Fitting an antibody Fv to an acidic, partly hydrophobic site on a DUF4332 protein

This site asks a binder to handle two kinds of chemistry at once. Glutamates and polar amides, which are costly to pull out of water without a partner, sit beside leucine, methionine, proline and tryptophan, which generally prefer to be covered. The surface is formed by the helices and loops of a DUF4332 domain-containing protein from Bacteroidota.

Target sequence: MTGKTTIQEVLLFPQMKPENVQKKDSAERYTEIGVPTEWVEPLQKLGYDMVDKLKGLNPNKLHQDLCGYNKKNKLGLANPTKEMVEQWCLDPWD

Starting Fv: VH: EVQLVESGGGLVKPGGSLKLSCTASGFTVEEIALSWVRQTPEKRLEWVAFINIFGGRTYYPDTVKGRFTISRDNAENTLYLQMSSLKSEDTAIYYCARLRSVEEGYWGLGTTLTVSS VL: DIQMTQSPSSLSASLGGRVTITCKASQDIRDNLAWYQHKPGKGPRLLIHYTDELQPGIPSRFSGSGSGRDYSFSISNLEPEDVATYYCLQYYSGFSFGAGTKLELK

Here is the predicted structure of the unmutated complex.
Amino acid sequence: MTGKTTIQEVLLFPQMKPENVQKKDSAERYTEIGVPTEWVEPLQKLGYDMVDKLKGLNPNKLHQDLCGYNKKNKLGLANPTKEMVEQWCLDPWD
Amino acid sequence: EVQLVESGGGLVKPGGSLKLSCTASGFTVEEIALSWVRQTPEKRLEWVAFINIFGGRTYYPDTVKGRFTISRDNAENTLYLQMSSLKSEDTAIYYCARLRSVEEGYWGLGTTLTVSS
Amino acid sequence: DIQMTQSPSSLSASLGGRVTITCKASQDIRDNLAWYQHKPGKGPRLLIHYTDELQPGIPSRFSGSGSGRDYSFSISNLEPEDVATYYCLQYYSGFSFGAGTKLELK
């Protein structure tokens, strides 16, 4: 029983049933801009299911949210640096 | 101690080509995203190229797109700017730089390109 | 390309005083705005990113504010070391600098 996967997961992900099509970018779209593979799913779970949603985010706030997600969900990942997260917020330029 | 040293500037005729180099010390170029920025004779700062942490994505303003290519060589800890089809308006001091960083930005002292007939 | 209109182009102010510099973007840049200090013979120094977040080690007499297209930068309690040229930089789409503001002391 890892990651507190019971009632809290249901509360964290309420019935998010967008439209008739669930759309998210492939992992390759994220790794192309320097997101480590293991961080793709956490980003998508935090609501950044399209790489374009990273554009223009406050990188300090996003970094804090990722580090908090890692700890709260006991993922055991190496936290990204603030500089990496800053880059992710810049790279999805159109 | 972080240091960026640009080199390769010179005098080039219109239509010519030149490759600039920027050697880093005190950090590795693959750890951060880097840019080339130029200062025109009118003292304006213009961004001209950006390369991401992994080097897989590069970005350019319309003014140089198709003419300039940013790249890096991780083994040499060096950033490059390959310039072609040079125009007189490309005359500037060229800096390599980290433009936005949660740590202090990194800028070199620059290398001068003059494009003149 | 996003254009940044920075004003004024130059300022003269007294020690201990306060100055304000503005930048207007040609479109909404969603707070993706930085302020740089540039002194001759040195590389530009990042003071503020994301509109109002001071870099580590930057004194609190530097401040930023704004939203949308309109942004401001202020220095209070001016000191001699504040003599410099100041630039805004947008980084929402590409990078664009303002034309700069040269600050001098009276």
């Amino acid at each position: 029983m890892t990651g507190k996967t019971t009632i809290q997961e249901v509360l964290l992900f309420p019935q998010m049933k967008p439209e008739n099509v669930q759309k998210k970018d492939s992992a390759e779209r994220y790794t192309e801009i320097g997101v480590p593979t293991e961080w793709v799913e956490p980003l998508q779970k935090l609501g950044y299911d399209m790489v374009d949603k990273l554009k223009g985010l406050n990188p300090n706030k996003l970094h804090q949210d990722l580090c908090g997600y890692n700890k709260k969900n006991k993922l055991g990942l190496a936290n990204p640096t603030k500089e990496m997260v800053e880059q992710w917020c810049l790279d999805p330029w159109d | 101690e972080v240091q960026l040293v640009e080199s390769g500037g010179g005098l080039v005729k219109p239509g010519g080509s030149l490759k600039l180099s920027c050697t880093a010390s005190g950090f590795t170029v693959e750890e951060i995203a880097l840019s080339w920025v130029r200062q025109t004779p009118e003292k304006r700062l213009e961004w001209v190229a950006f390369i991401n942490i992994f080097g897989g994505r590069t970005y350019y303003p319309d003014t140089v797109k198709g003419r300039f290519t940013i790249s890096r060589d991780n083994a040499e800890n060096t950033l490059y700017l390959q310039m072609s089809s040079l125009k007189s308006e490309d005359t500037a001091i060229y800096y390599c730089a980290r433009l936005r960083s949660v740590e202090e930005g990194y800028w070199g002292l620059g290398t001068t390109l003059t494009v003149s007939s | 390309d996003i254009q940044m209109t920075q004003s004024p182009s130059s300022l003269s102010a007294s020690l201990g005083g306060r100055v304000t510099i503005t930048c207007k973007a040609s479109q909404d840049i969603r707070d993706n705005l930085a302020w740089y200090q540039h002194k001759p013979g040195k590389g530009p120094r990042l003071l503020i990113h994301y509109t109002d977040e001071l870099q580590p080690g930057i004194p609190s007499r530097f401040s930023g504010s704004g939203s949308g297209r309109d942004y401001s930068f202020s220095i209070s309690n001016l000191e001699p070391e504040d003599v410099a040229t100041y630039y805004c930089l947008q980084y929402y789409s590409g990078f664009s600098f303002g034309a700069g503001t040269k600050l001098e002391l009276k």

Every structure and binding outcome here is computed, not measured. Numbering is sequential along each chain and follows no antibody scheme.

In the starting model, VH R57, R98 and R100 form salt bridges with target E32, E83 and E86, respectively. VH W47, F50 and Y59 join VL F95 around target W93, while the VL loops cover the target from K55 to N60. Each round modifies the running best, initially this Fv, and only an improvement is carried forward.

Round 1. Once VH V102I and VL Y50L are made, the binder is predicted to grip the target more loosely than the running best does. In CDR-H3, I102 keeps the backbone hydrogen bond to target E86 and adds packing against P59 and E86. In CDR-L2, tyrosine covers target L57 and N58, whereas leucine reaches only N58. Losing the flat ring may outweigh the added packing, but the two effects cannot be separated.

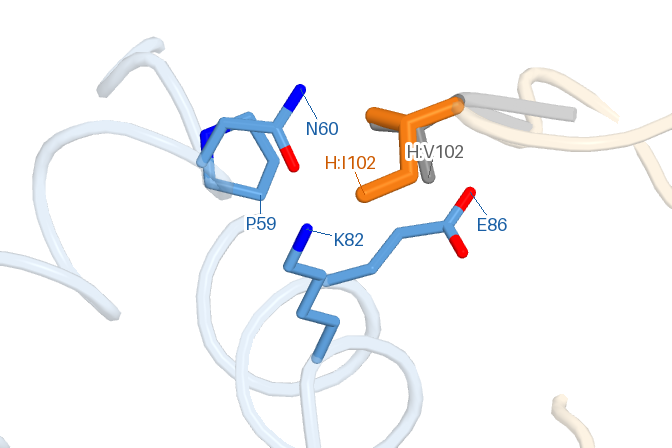
VH V102I near target P59, N60 and E86, with the old binder laid onto the new pose, the old side chain gray, the new one orange and target residues blue. Dashes in these pictures mark polar contacts in a single prediction; a bond that most other predictions lack is treated as absent in the text.

Round 2. Predicted affinity following VL Y50L/Y92W/G94F turns out far lower. CDR-L3 Y92 originally lies against target K55 and G56, and G94 just grazes target W93. The variant cannot be placed reliably, so crowding from the larger CDR-L3 side chains is only a guess.

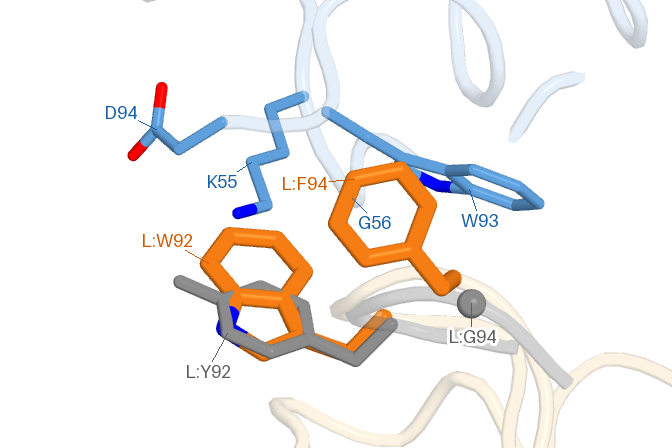
VL Y92W/G94F laid onto the earlier pose, near target K55, G56, W93 and D94.

Round 3. Under VH V102L and VL Y92Q, the interface is expected to become weaker. Both original residues make backbone hydrogen bonds, VH V102 to target E86 and VL Y92 to target W93. Side chains can affect such bonds by changing loop shape, but there is no dependable model of the variant to check.

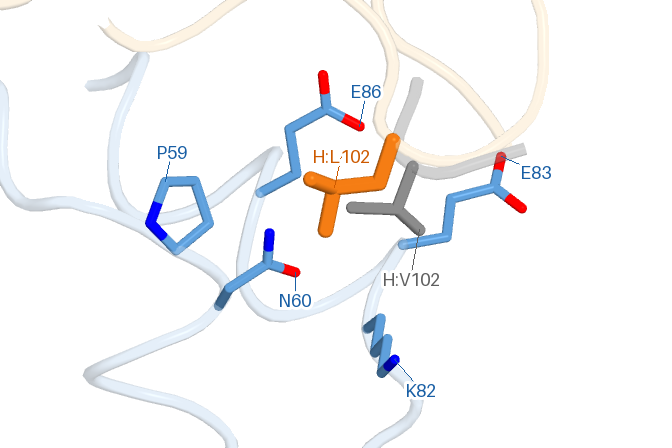
VH V102L beside target P59, N60, K82, E83 and E86.

Round 4. The binder bearing VH I32F and VL Y92N is predicted to stick far worse than the running best. CDR-H1 I32 has no consistent target contact to lose, while asparagine removes the VL ring that covers target K55 and G56. That loss is a plausible cause, though the new binding geometry is unresolved.

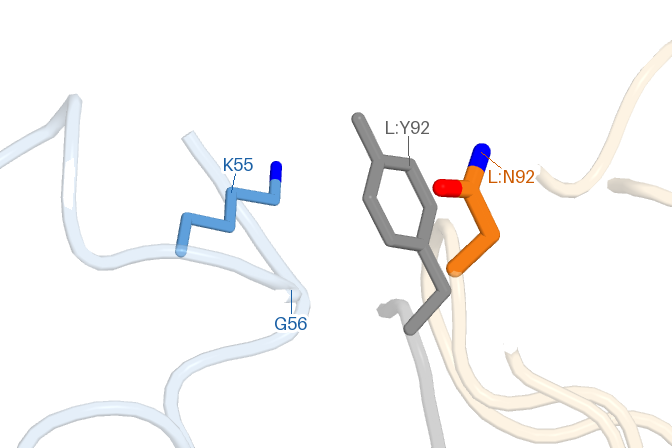
VL Y92N beside target K55 and G56.

Round 5. Relative to the running best, VH E31S/I32V/F54H makes the modelled interaction neither stronger nor weaker. S31 and V32 bring CDR-H1 into contact with target E83, the serine only faintly, while VH N52 loses its hydrogen bond to the target E32 backbone. In CDR-H2, histidine rests on target G34 as phenylalanine does, suggesting that another flat ring can serve. The starting Fv stays.

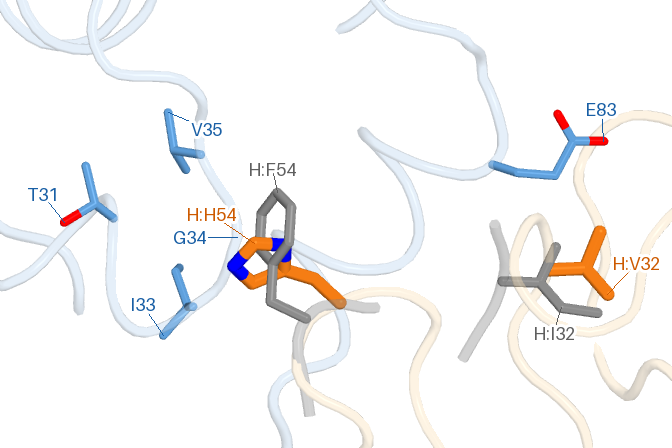
VH I32V/F54H with target T31, I33, G34 and E83.

Round 6. Model output for VH A33N/R100P: improved binding to the target. CDR-H1 N33 keeps alanine's contact with target Q87 and adds a backbone hydrogen bond, and VH E31 and I32 now engage Q87 too. CDR-H3 P100 still touches target E86 but gives up arginine's salt bridge. Exposed salt bridges often contribute little, and proline may steady the loop, although either substitution could drive the gain. Both are carried forward.

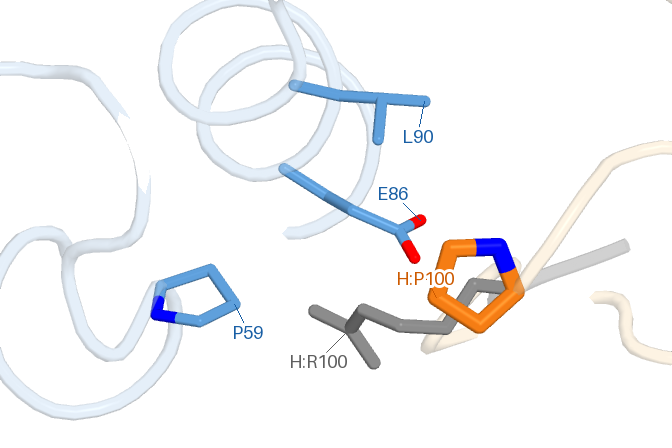
VH R100P beside target P59, E86 and L90.

Round 7. With VH I53V/P100T and VL Y50D made, the binder is expected to hold the target much more loosely than the running best does. Beforehand, VH I53 meets target I33 and G34, VH P100 meets E86, and VL Y50 meets L57 and N58. No trustworthy pose emerges afterward. Trimming a hydrophobe, freeing the loop and swapping a ring for a carboxylate could each contribute.

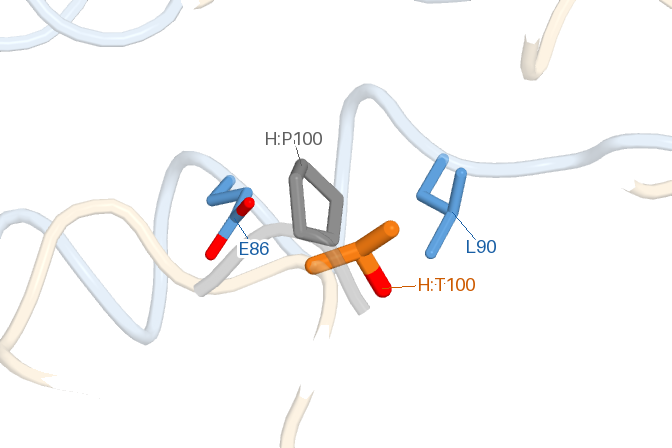
VH P100T laid onto the earlier pose, near target E86 and L90.

Round 8. Computed affinity following VH I53S and VL Y91A comes out lower. In CDR-H2, packing against target I33 and G34 dwindles to a brush with G34. In CDR-L3, alanine scarcely reaches target L90, which tyrosine covers. Both smaller side chains probably leave nonpolar surface less well buried.

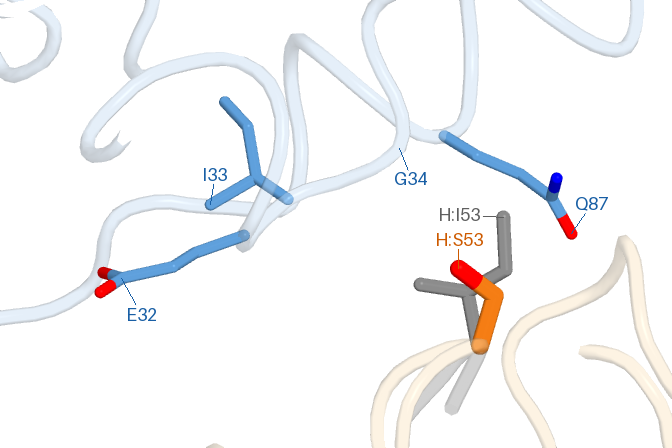
VH I53S near target E32, I33, G34 and Q87.

Round 9. Under VL Y50E/E53D/Y91H, the predicted interface becomes much weaker. In the running best, CDR-L2 E53 hydrogen-bonds to target N58 and N60, and the tyrosines cover target L57, N58 and L90. The variant's placement is uncertain. Aspartate may be too short for those bonds, and an extra carboxylate seems a poor replacement for aromatic packing.

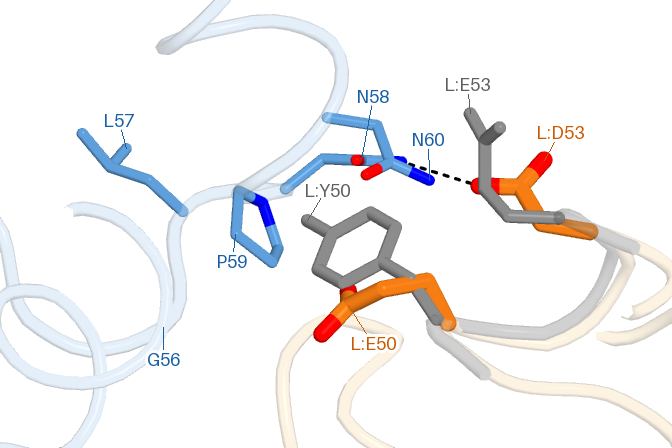
VL Y50E/E53D along target G56 to N60.

Round 10. Carrying VH E103F and VL N32V, the binder is modelled as sticking less well than the running best. CDR-H3 E103 touches target K82 and E83, while phenylalanine keeps only E83. CDR-L1 V32 still sits against target G56 but cannot make asparagine's hydrogen bond to its backbone. Losing that bond may matter more than the contacts gained elsewhere, such as VL Y50 with target P59.

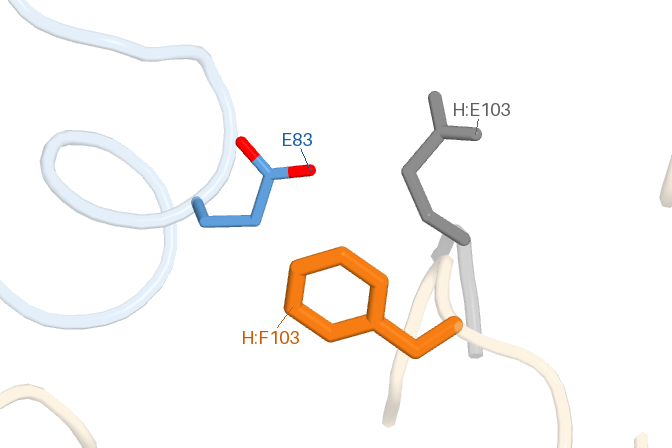
VH E103F beside target E83, with the old binder laid onto the new pose.

Round 11. Compared with the running best, VH R57Y/R98N/V102N makes the predicted interaction far weaker. The salt bridges from CDR-H2 R57 to target E32 and from CDR-H3 R98 to target E83 vanish, as does the backbone bond from VH V102 to target E86. The Fv takes a different pose, with Y57 on target Q87 and neither asparagine steadily engaged. The arginines may help orient it on this acidic face.

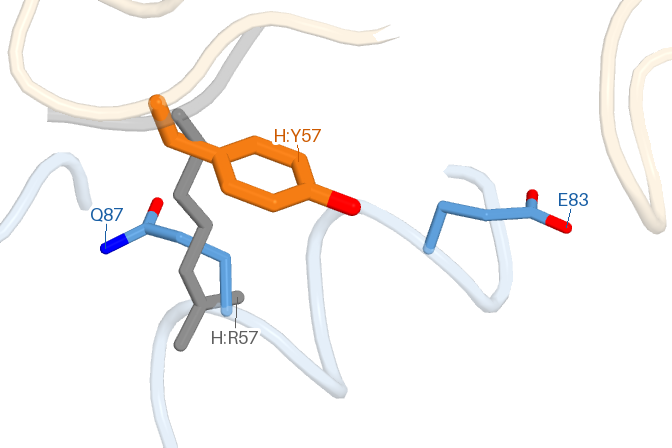
VH R57Y near target E83 and Q87, with the old binder laid onto the new pose.

Round 12. For VH I32V/N52T with VL F95W, the model reports improved binding. The pose shifts. CDR-H2 T52 trades a marginal contact with target E32 for packing against Q87, while VH E31, V32 and N33 let go of Q87. CDR-L3 W95 lies against target W93, whereas phenylalanine meets L90. The gain may reflect this overall reseating, and all three substitutions are kept.

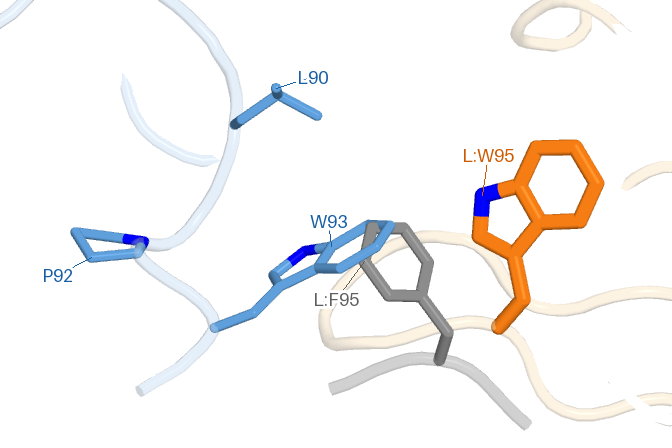
VL F95W beside target L90, P92 and W93.

Round 13. Once VH F54K/S101K is made, the predicted grip is far looser than that of the running best. F54 spans target E32, I33 and G34, and CDR-H3 S101 skims target E86. Lysines look reasonable near glutamates, yet the variant finds no reliable pose. Charge alone probably cannot replace the ring's broad contact.

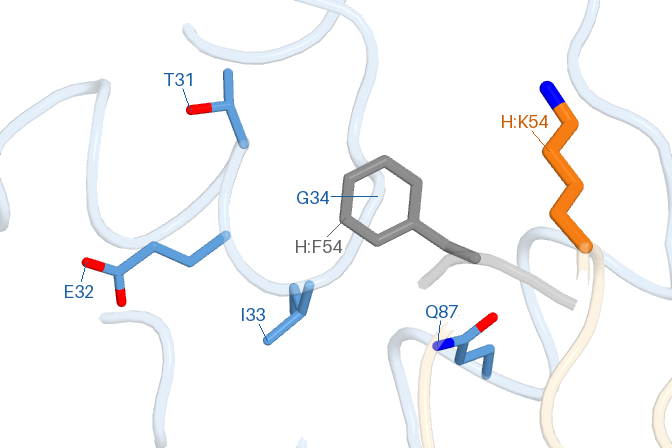
VH F54K laid onto the earlier pose, near target E32, I33, G34 and Q87.

Round 14. Modelled affinity following VH E30S/G55R turns out higher. CDR-H1 position 30 has no persistent target contact before or after. CDR-H2 R55 just reaches target E32, which glycine does not, and VH V102 gains packing against target E86. These small changes explain little, but removing a negative charge and adding a positive one may improve attraction to the acidic site. Both join the running best.

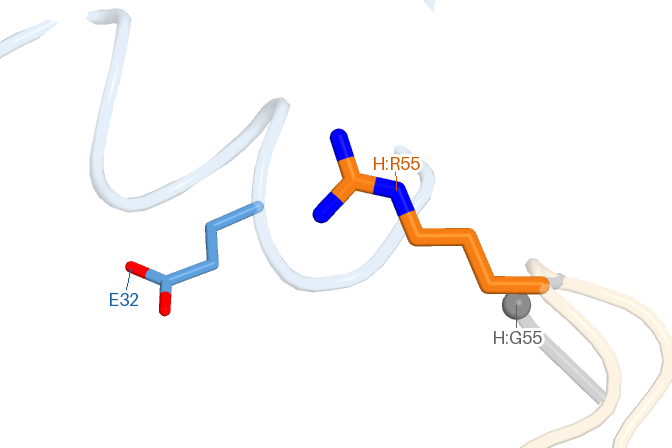
VH G55R beside target E32.

Round 15. Under VH F54V/S101N, the computed interface weakens. Valine keeps the contact with target G34 and the backbone bond to Q87, but loses E32 and I33. New hydrogen bonds link VH N101, T52 and R55 to target E86, Q87 and T31, respectively. They apparently fail to repay the lost ring, perhaps because such bonds largely replace ones already made with water.

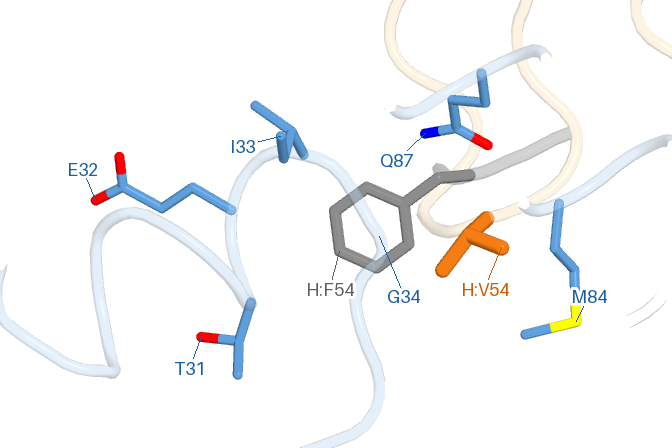
VH F54V with target E32, I33, G34, M84 and Q87.

Round 16. The binder bearing VH R57K and VL N32I/Y50V is expected to stick much worse than the running best. All three original residues hydrogen-bond to target backbone, VH R57 at E32 and the VL pair at G56. Isoleucine and valine side chains cannot do this, and lysine has less reach than arginine. That explanation is tentative, since the variant has no convincing pose.

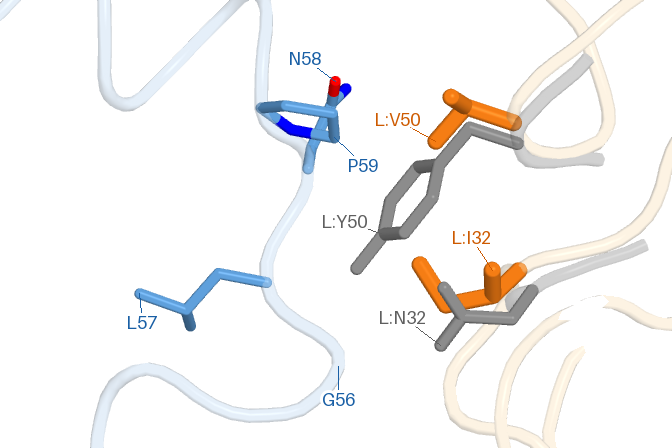
VL N32I/Y50V laid onto the earlier pose, along target G56 to P59.

Round 17. Relative to the running best, VH V29I with VL Y50H/W95F makes the predicted interaction stronger. CDR-H1 position 29 stays off the target. VL H50 keeps target N58 but loses L57 and the bond to G56, and the restored VL F95 still meets target W93. VH P100 gains contact with target E86, but the contacts do not clearly explain the improvement. They do suggest that neither tryptophan at VL 95 nor contact with target L57 is essential. All three substitutions are kept.

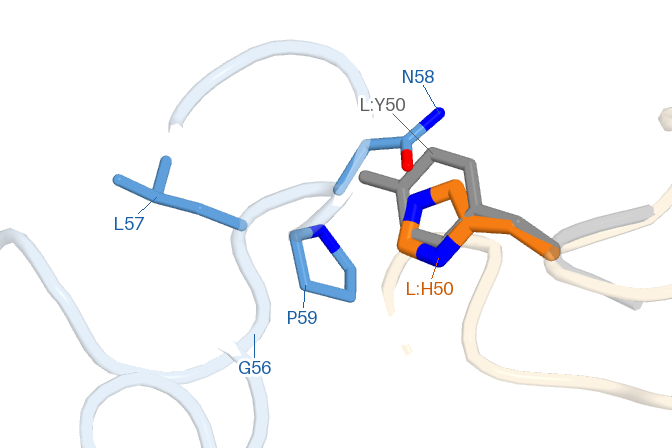
VL Y50H beside target G56, L57, N58 and P59.

Round 18. Model output for VH I53R/L99S/S101N: greatly impaired binding. I53 lies against target E83 and M84, whereas arginine meets only Q87. CDR-H3 S99 gains a faint touch on target L90, but N101 loses the backbone bond to E86. VH P100 also leaves target E86 and L90, and VH N33 loses its bond to target E83, suggesting a disturbance across the VH loops.

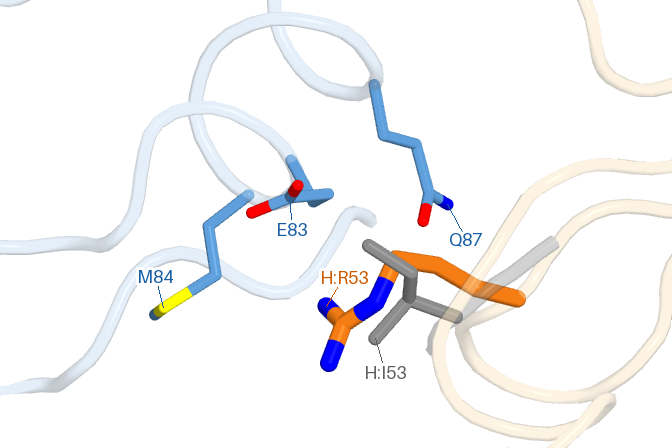
VH I53R near target E83, M84 and Q87.

The best design overall comes from round 17 and is predicted to bind far better than the start, with a confidently modelled interface. It carries VH V29I/E30S/I32V/A33N/N52T/G55R/R100P and VL Y50H.

Final Fv: VH: EVQLVESGGGLVKPGGSLKLSCTASGFTISEVNLSWVRQTPEKRLEWVAFITIFRGRTYYPDTVKGRFTISRDNAENTLYLQMSSLKSEDTAIYYCARLPSVEEGYWGLGTTLTVSS VL: DIQMTQSPSSLSASLGGRVTITCKASQDIRDNLAWYQHKPGKGPRLLIHHTDELQPGIPSRFSGSGSGRDYSFSISNLEPEDVATYYCLQYYSGFSFGAGTKLELK

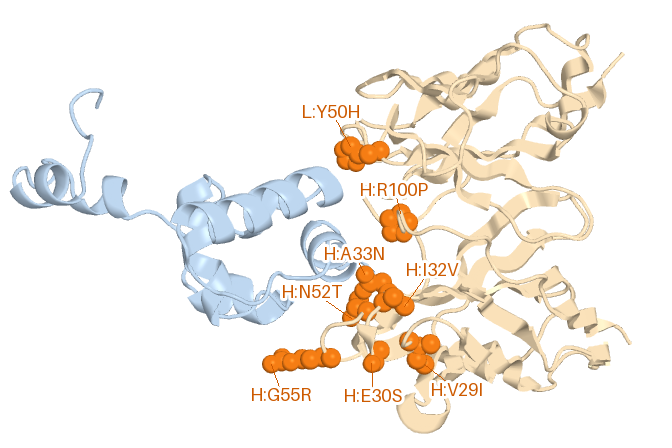
The whole final complex, with the target pale blue, the binder pale orange and side chains that differ from the start as orange spheres.

Since substitutions always come in groups here, preferences at single positions are inferences. The predictions favor an aromatic pocket for target W93, built from VH W47, F50 and Y59 plus phenylalanine or tryptophan at VL 95. In CDR-H2 they favor isoleucine at VH 53 against target E83 and M84, and a flat ring at VH 54 over target E32 to G34. Small polar residues at VH 33 and 52 suit target Q87, and proline, serine and valine at VH 100 to 102 suit the surface around target E86, L90 and N60.

Along target K55 to N60, the predictions favor hydrogen bonds from VL N32 and E53, histidine or tyrosine at VL 50, and tyrosine at VL 92. Near target E32 and E83, they favor keeping VH R57 and R98, with a more positive rim around them.

They disfavor aliphatic or acidic residues at VL 50, shrinking VH I53 or VL Y91, and removing the ring at VH 54. Added positive charge appears most useful at the edge of this site, and is best avoided at VH 53 and 54, where the models prefer close packing.